# Designing an antibody Fv against a Vibrio ACT domain-containing protein

Target sequence: MEKIILISEDYIGLITDITEILSKNKIKIKNIDADKINNTALIKISSDNNKYTYEILIKAGFNIIFNTEIIMVKIDDELGALAKLARKLSENNIDIRSLNIVEQDENHLILSITCSDPEKTKKLMSHMLI

Starting Fv: VH: QVQLQQSGPELVRPGASVKMSCKASGYSINQQTMHWVKQRPGQALEWIGMIFALTDEITLNQKFRGKATLNVDKSSNTAYMQLSSLTSEDSAVYYCARRDYGYLYWGQGTTLTVSS VL: DIQMTQSPASLSASVGETVTITCRASENIAKSLTWYQQKQGKSPQLLVYNAARLAEGVPSRFSGSGSGTQFSLKINSLQPEDFGGYFCQHLSLDYSTFGGGTKLEVK

Computed backbone of the complex, before any changes:
Amino acid sequence: MEKIILISEDYIGLITDITEILSKNKIKIKNIDADKINNTALIKISSDNNKYTYEILIKAGFNIIFNTEIIMVKIDDELGALAKLARKLSENNIDIRSLNIVEQDENHLILSITCSDPEKTKKLMSHMLI
Amino acid sequence: QVQLQQSGPELVRPGASVKMSCKASGYSINQQTMHWVKQRPGQALEWIGMIFALTDEITLNQKFRGKATLNVDKSSNTAYMQLSSLTSEDSAVYYCARRDYGYLYWGQGTTLTVSS
Amino acid sequence: DIQMTQSPASLSASVGETVTITCRASENIAKSLTWYQQKQGKSPQLLVYNAARLAEGVPSRFSGSGSGTQFSLKINSLQPEDFGGYFCQHLSLDYSTFGGGTKLEVK
């Protein structure tokens, strides 16, 4: 899954500006999630066309991280599950760049991972991929 | 720190061509559009065009079609503009500028003098 | 394409005065209007973007306003360093246009 992260100075109307640009370019937003760290906004975006969304937002002058190597996995939510996963990747010479819990229920974790070797990670975790 | 370093002054004869450069540092030239702007002494700024290296898109002001050619060398993180068939009307300061949201971030300018 | 009409072309004022420079767009550009200061022989310096957003480090005596087709830059209580050139810019996704400029001179 492609991941778009917009980094901007936070201001009133930032989300409005983004949504209007995307709407004007006939892009349907699936998800937009804003987080603030000091005076900086981190905005995660998904749409019906993530590559085009990235291109349009870059063209508009926004600072964007676009990563096509995001790996989504589903694991059992057991004590130490994240530590076991992280250890398995490190033992295979895979450096984890990000590891996020996207969803959690009583029995499962859904994780998003970016790493140094996405193809090797996909092979190691092929049974857990979603 | 973002910086745009433009090439030095040029003195050329009418009818010649000139190629000027704009080296970007502090970011990848693929991550923002690069714009070029002309300003003759005492006159308003004129937009020449832009290049979006990510998609290979080039947009030129119609006035500069056939006059200006825009290129990017991704390996050196450098944008280029070539001006052809030079006349005295081409004597100006030429700026490169990176687009941020809502504004341009400008280089220091390259002075071109076309004299016979 | 969109035309930007900036006025006045020149303006004389004294230190301590308040001045206003205007730009008019030939069609609705929402808030896509930017103001720059340009000193003789220098590249433009950002003052205001998105019609009213003050750039970092710009003194609060500068303010921008407007939307649609009518925009203004206001400078309260002029300082000696405020004299020079001023330009508006419309920056769309695919192109840019500039106003004709305003030369602000000491009276």

The site on this Vibrio protein includes a helix carrying Glu55, Ile58, Lys59 and Ala60, the following loop at Gly61 and Phe62, and a patch around Tyr11 and Asp17. Heavy-chain residues are prefixed H: and light-chain residues L:, each numbered sequentially along its chain; target residues have no prefix.

Nothing here is measured: all structures and outcomes are predictions. Each round mutates the baseline, the best design so far, and is compared with it.

## Round 1

H:Phe52 to Ala, H:Thr55 to Arg, H:Tyr101 to Thr and L:Arg53 to His are together predicted to impair binding. The variant has no reliable pose, so only the old contacts offer clues. H:Phe52 lies against Glu55, Ile58 and Lys59, while H:Tyr101 hydrogen-bonds to Asp17 and touches Ile21 and Phe62. Shrinking both rings probably removes useful packing. The starting design remains the baseline.

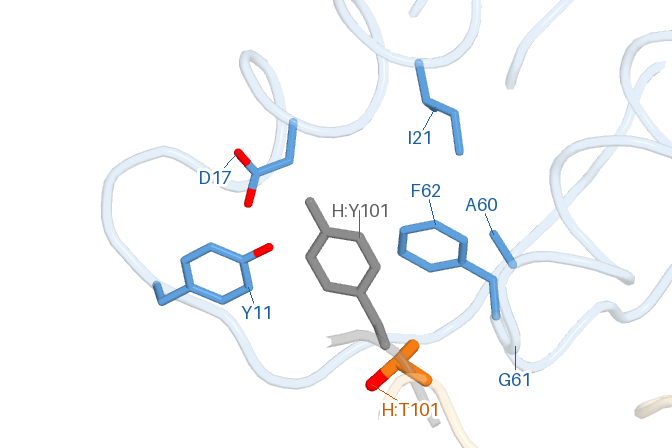
H:Tyr101 to Thr near Asp17, Ile21 and Phe62, with the old side chain gray, the new one orange and target residues blue. In every panel, a dashed line is a polar contact in that particular model; the text goes by what most predictions agree on, which may be fewer bonds.

## Round 2

With H:Thr55 to Asn, H:Gly102 to Arg and L:Asp94 to Asn, predicted binding is stronger. In CDR-H3, H:Arg102 forms a salt bridge with Asp17 where glycine had no steady contact. H:Tyr101 trades Asp17 for Tyr11, and L:Tyr49 gains a hydrogen bond to Glu9. L:Asn94 replaces a salt bridge to Lys59 with a hydrogen bond, and H:Asn55 only grazes Glu55. The new charge pair is a plausible contributor, though it is not isolated. All three mutations enter the baseline.

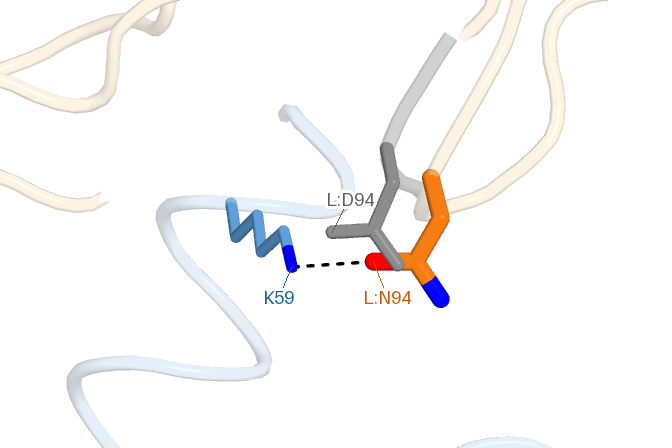
L:Asp94 to Asn beside Lys59.

## Round 3

H:Asn55 to Val, H:Tyr101 to His and L:Ala52 to Asp leave predicted binding about the same. H:Val55 packs against Glu55, while H:His101 keeps the backbone hydrogen bond to Gly61 but loses tyrosine's contacts with Tyr11 and Phe62. L:Asp52 has no steady partner. Gains and losses may cancel, and the baseline stays.

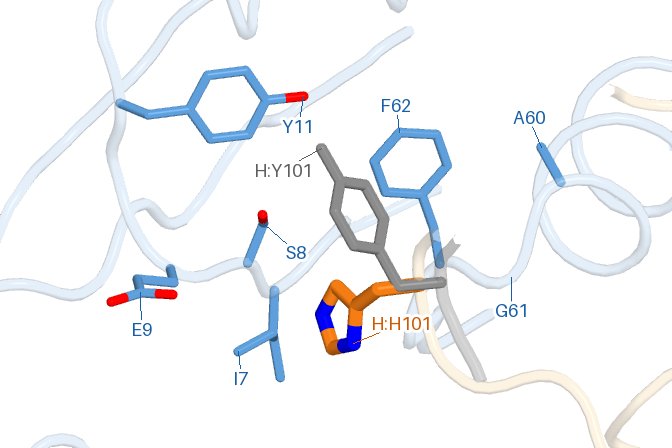
H:Tyr101 to His near Tyr11, Gly61 and Phe62.

## Round 4

The variant with H:Thr33 to Leu, H:Met50 to Tyr and H:Tyr101 to Glu underperforms in silico. H:Leu33 still touches Lys59, and H:Tyr50 adds a hydrogen bond to it. H:Glu101 bonds to Ser8 but gives up Tyr11, and H:Arg102 switches from Asp17 to Glu9. Bringing a carboxylate to this acidic patch may cost more than the new bonds return. Nothing is kept.

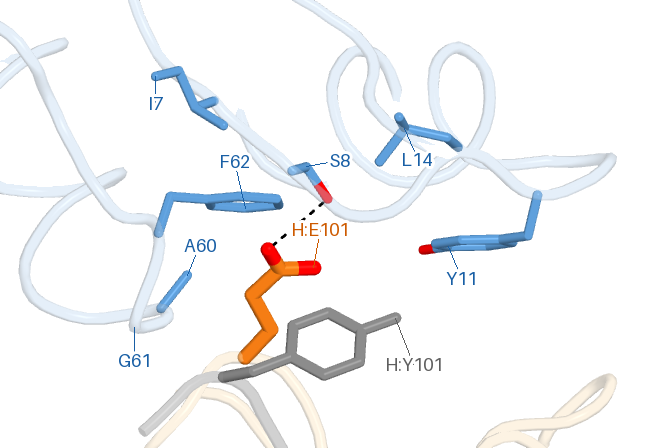
H:Tyr101 to Glu near Ser8, Tyr11 and Phe62.

## Round 5

H:Asn30 to His, H:Tyr101 to Arg, L:Tyr49 to His and L:Leu93 to Ala give what is expected to be a much weaker binder. No dependable pose emerges. The set removes the H:Tyr101 ring from Tyr11 and Phe62, alters a partner of Glu9, and trims the leucine covering Ile56, Lys59 and Ala60. Lost nonpolar packing is a reasonable suspect. The baseline holds.

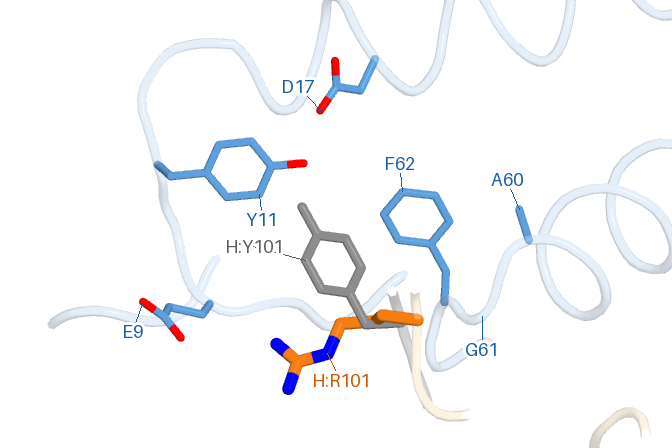
H:Tyr101 to Arg near Tyr11, Asp17 and Phe62.

## Round 6

Combining H:Thr33 to Asn, H:Arg99 to Gln, H:Tyr101 to Arg and L:Asn94 to Arg is computed to be highly unfavorable. The model cannot place this variant with confidence. In the baseline, H:Arg99 bonds to the Ala60 backbone at the helix end, which a shorter glutamine may not reach. L:Arg94 would also put a positive charge by Lys59. The set is dropped.

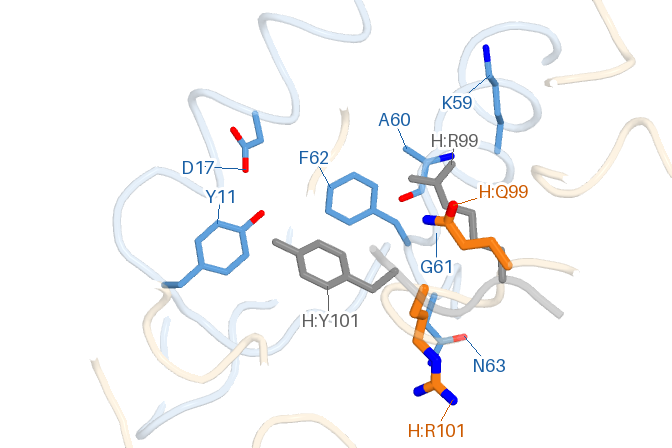
H:Tyr101 to Arg and H:Arg99 to Gln near Tyr11, Ala60 and Gly61.

## Round 7

Predicted binding is far weaker after H:Phe52 to Tyr, H:Arg99 to Trp and L:Arg53 to Tyr. The pose is uncertain, but both arginines have clear baseline roles: H:Arg99 bonds to the Ala60 backbone, and L:Arg53 engages Glu9 and the Asp10 backbone. Neutral rings probably cannot replace these flexible, charged hydrogen-bond donors. The baseline is unchanged.

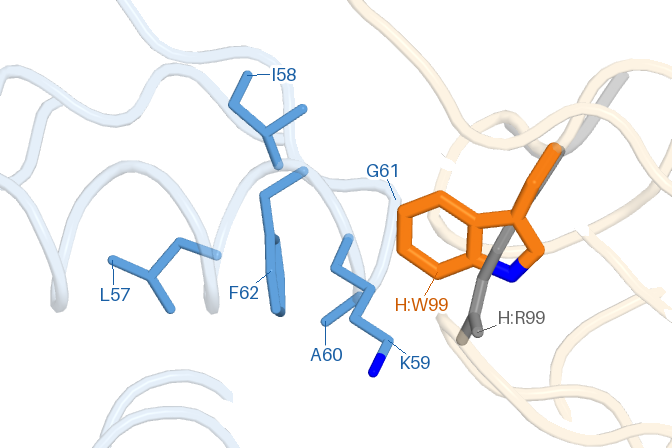
H:Arg99 to Trp near Lys59, Ala60 and Gly61, superposed on the baseline pose.

## Round 8

L:Tyr49 to Arg, L:Leu93 to Trp and L:Asn94 to Glu are predicted to impair binding severely. L:Arg49 turns a hydrogen bond with Glu9 into a salt bridge, and L:Trp93 extends leucine's packing to Ile21. However, L:Glu94 loses Lys59 despite its complementary charge, and L:Arg53 loses the Asp10 backbone. The bulky indole may disturb the fit of CDR-L3. None is carried forward.

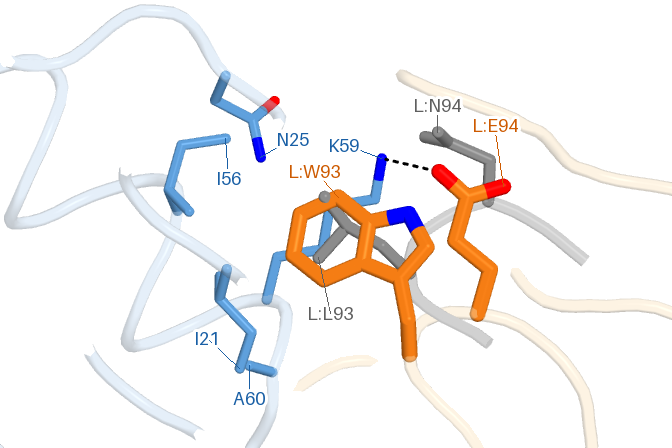
L:Leu93 to Trp and L:Asn94 to Glu near Ile21, Ile56 and Lys59.

## Round 9

The variant with H:Gln32 to Ala, H:Tyr101 to His, L:Ala30 to Gly and L:Ala52 to Asp outperforms the baseline in silico. H:Ala32 just brushes Ile58. H:His101 loses the hydrogen bond to Tyr11 but this time still packs against Tyr11 and Phe62. Neither light-chain position has a steady target contact. Round 3 includes the same histidine and aspartate without a gain, and the contacts do not readily explain the difference. All four join the baseline.

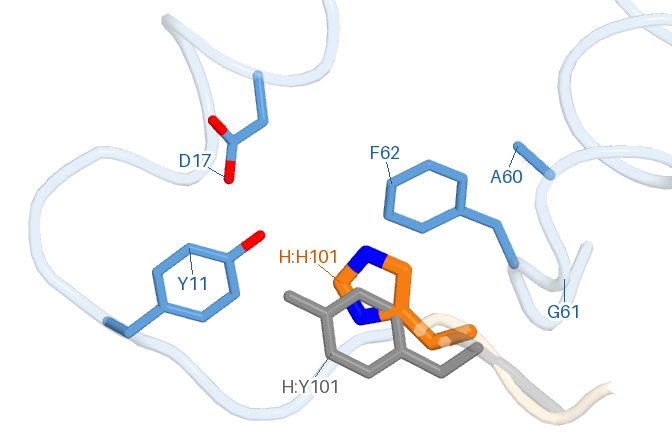
H:Tyr101 to His near Tyr11, Gly61 and Phe62.

## Round 10

H:Ala32 to Leu, L:Arg53 to His, L:Leu93 to Arg and L:Asn94 to Arg are computed to be strongly unfavorable. No credible pose is found. The adjacent arginines replace residues that pack against and bond to Lys59, so repulsion is plausible. Histidine is also unlikely to preserve the L:Arg53 salt bridge with Glu9. The round 9 baseline stands.

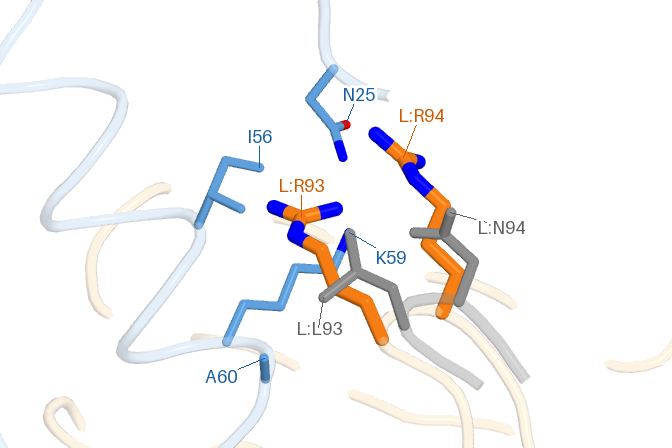
L:Leu93 to Arg and L:Asn94 to Arg near Ile56, Lys59 and Ala60, superposed on the baseline pose.

## Round 11

Predicted binding is essentially unchanged by H:Ser28 to Asn, H:Ala32 to Arg and H:Asn55 to Thr. H:Arg32 reaches Gly61 and hydrogen-bonds to Asn63 and the Phe62 backbone, H:Thr55 packs against Glu55, and H:Asn28 stays out of contact. Meanwhile H:Phe52 loses Glu55, H:Leu54 loses Tyr54 and H:Arg99 loses Gly61. The new bonds appear to be offset by lost packing, and the baseline is retained.

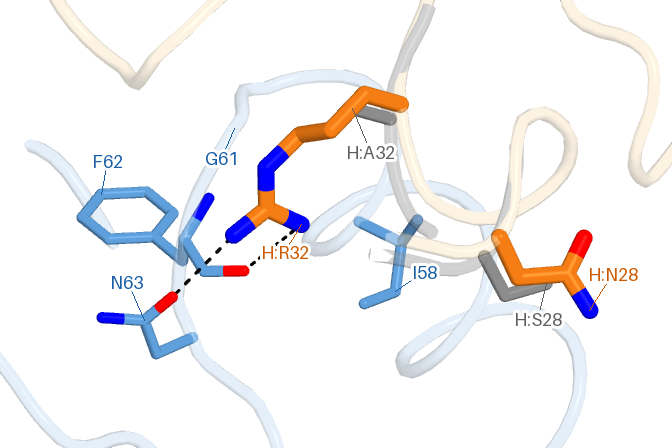
H:Ala32 to Arg and H:Ser28 to Asn, shown with Gly61, Phe62 and Asn63.

## Round 12

H:Phe52 to Met, H:His101 to Tyr and L:Tyr49 to Arg yield what is expected to be a stronger binder. Flexible H:Met52 keeps the packing against Glu55, Ile58 and Lys59. H:Tyr101 restores the hydrogen bond to Tyr11. The framework residue L:Arg49 forms a salt bridge with Glu9, joining L:Arg53 on that carboxylate. Its presence here suggests that the round 8 loss owes more to the mutations at L:93 and L:94. These three mutations form the new baseline.

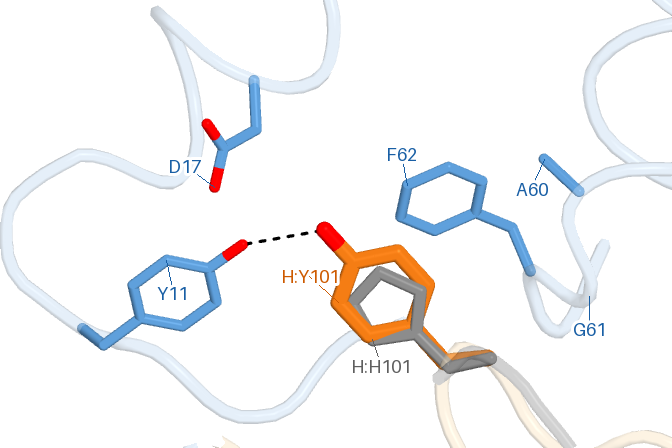
H:His101 to Tyr near Tyr11, Gly61 and Phe62.

## Round 13

The variant with H:Thr33 to Ile, H:Leu54 to Arg, H:Asn55 to Phe and H:Arg102 to Glu underperforms badly in silico. Its pose is unresolved. Reversing the charge at H:102 would turn the Asp17 salt bridge into repulsion, and H:Arg54 replaces a nonpolar contact with Tyr54. Either could contribute. The set is discarded.

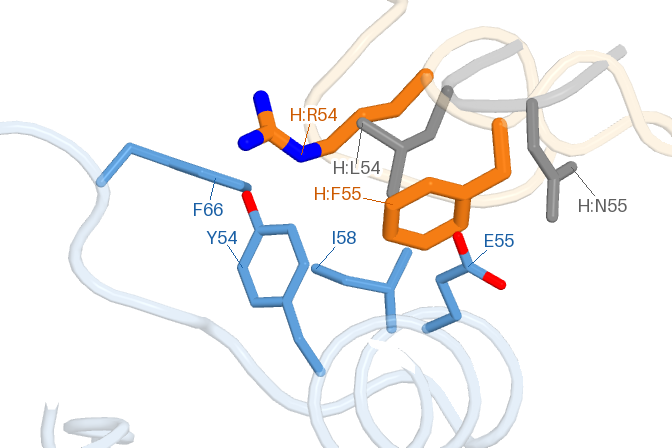
H:Asn55 to Phe and H:Leu54 to Arg near Tyr54 and Glu55, superposed on the baseline pose.

## Round 14

With H:Leu54 to Phe, H:Asn55 to Gly, H:Glu57 to Asp and H:Tyr101 to Ile, predicted binding is much weaker. H:Phe54 touches Glu55 as well as Tyr54, H:Gly55 loses a marginal contact, and H:Asp57 keeps the Lys59 salt bridge. H:Ile101 retains Gly61 and Phe62 but not Tyr11. That is the clearest loss, although round 3 tolerates losing Tyr11, so the CDR-H2 changes may matter too. The baseline stays.

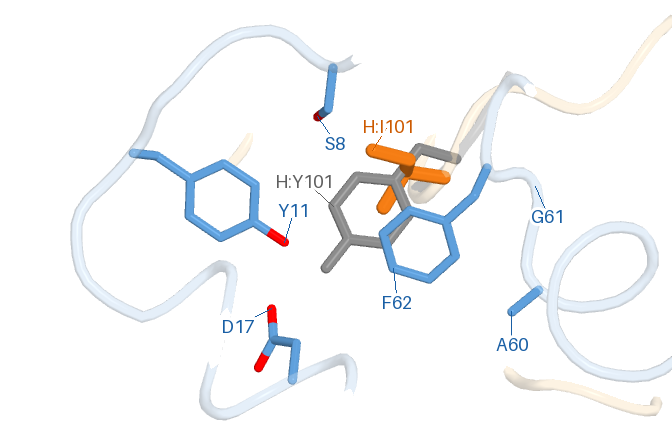
H:Tyr101 to Ile near Tyr11, Gly61 and Phe62.

## Round 15

H:Asn55 to Lys, H:Tyr101 to Glu and H:Arg102 to Trp are predicted to impair binding greatly. The model settles on no clear pose. CDR-H3 loses both its ring against Tyr11 and its charge partner for Asp17, and gains a negative charge that probably suits this acidic region poorly. Nothing is adopted.

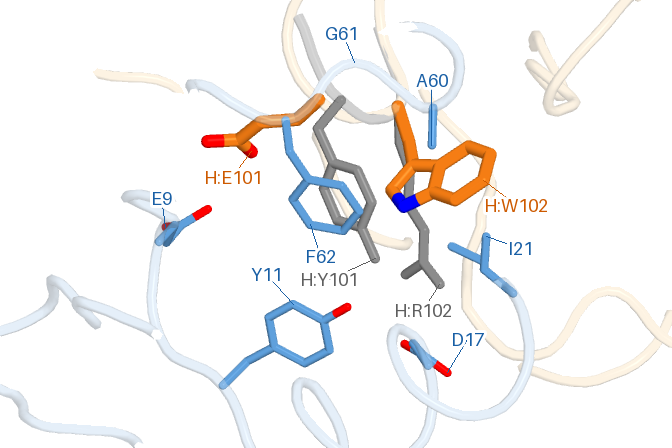
H:Tyr101 to Glu and H:Arg102 to Trp near Tyr11 and Asp17, superposed on the baseline pose.

## Round 16

H:Gln31 to Phe, H:Met52 to Phe, L:Arg49 to Tyr and L:Leu93 to Phe produce what is expected to be a far weaker binder. H:Phe31 gives up glutamine's packing against Phe66 and only skims Tyr54 and Ile58. The reversions at H:52 and L:49 lose the Glu55 contact and a Glu9 salt bridge. L:Phe93 reaches further, to Asn25 and Ile56, but as in round 8, a larger ring there does not rescue the set. The baseline remains.

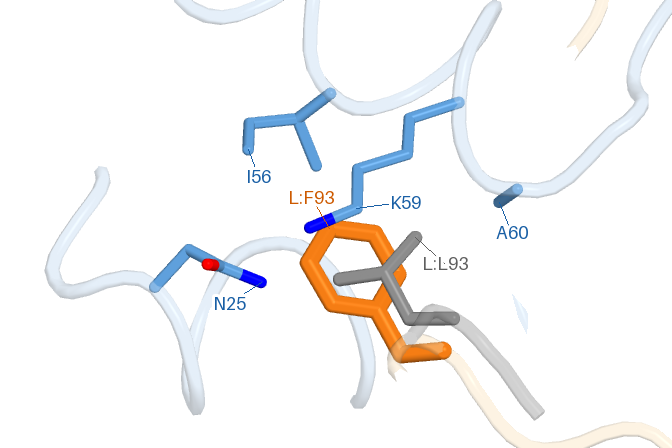
L:Leu93 to Phe near Asn25, Ile56, Lys59 and Ala60.

## Round 17

H:Tyr101 to Gln, H:Arg102 to Phe and L:Asn50 to Glu are computed to be very unfavorable. H:Gln101 loses Tyr11, and H:Phe102 packs against that ring instead of pairing with Asp17. L:Glu50, replacing a residue that only grazes the target, puts a negative charge close to Asp17, while L:Arg53 loses the Asp10 backbone. Swapping attraction for repulsion at Asp17 probably contributes. The baseline is kept.

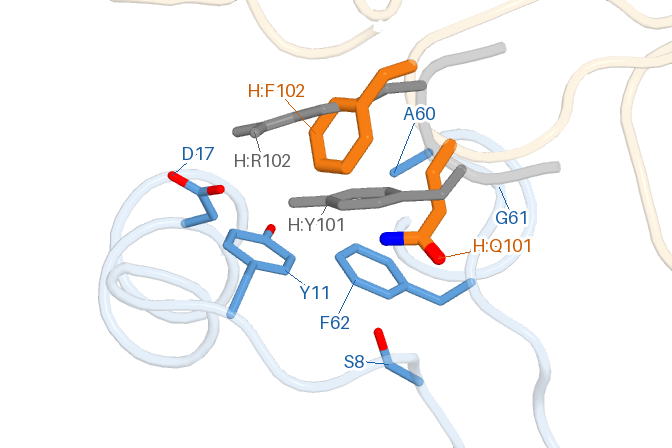
H:Tyr101 to Gln and H:Arg102 to Phe near Tyr11, Asp17 and Phe62.

## The resulting design

The round 12 design is the best overall, with a confidently modelled interface and far stronger predicted binding than the start. It differs from the start by H:Ala32, H:Met52, H:Asn55, H:Arg102, L:Gly30, L:Arg49, L:Asp52 and L:Asn94.

Final Fv: VH: QVQLQQSGPELVRPGASVKMSCKASGYSINQATMHWVKQRPGQALEWIGMIMALNDEITLNQKFRGKATLNVDKSSNTAYMQLSSLTSEDSAVYYCARRDYRYLYWGQGTTLTVSS VL: DIQMTQSPASLSASVGETVTITCRASENIGKSLTWYQQKQGKSPQLLVRNADRLAEGVPSRFSGSGSGTQFSLKINSLQPEDFGGYFCQHLSLNYSTFGGGTKLEVK

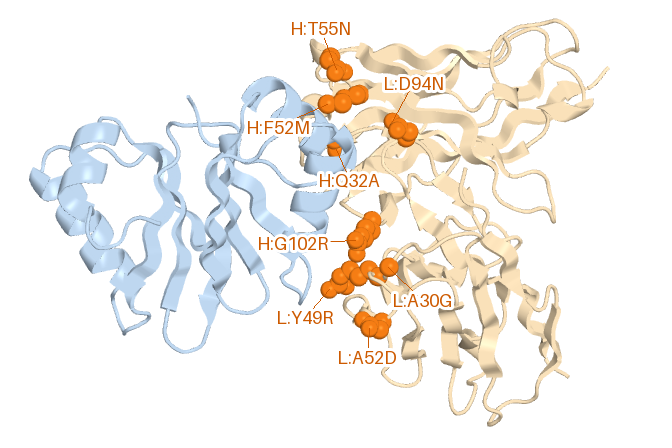
The whole final complex, with the target pale blue, the Fv pale orange and side chains that differ from the start as orange spheres.

## What this target wants from a binder

Every round changes several residues, so these preferences are inferred from patterns. At the acidic patch, the predictions favor arginines: H:102 for Asp17, and L:49 and L:53 for Glu9. They also favor tyrosine or histidine at H:101, packing against Tyr11 and Phe62 while its backbone bonds to Gly61.

Along the helix, the predictions favor moderately sized nonpolar side chains in H:Met52, H:Leu54 and L:Leu93, with H:Arg99 bonding to the backbone at the helix end. Lys59 is met by H:Thr33, acidic H:Glu57 and neutral, polar L:Asn94, while H:Gln31 covers Phe66.

The predictions argue against acidic residues near Asp17, arginines at L:93 or L:94 facing Lys59, non-aromatic residues at H:101, and large rings at L:93 or in place of the interface arginines. They favor keeping this matched packing and charge over simply adding contacts.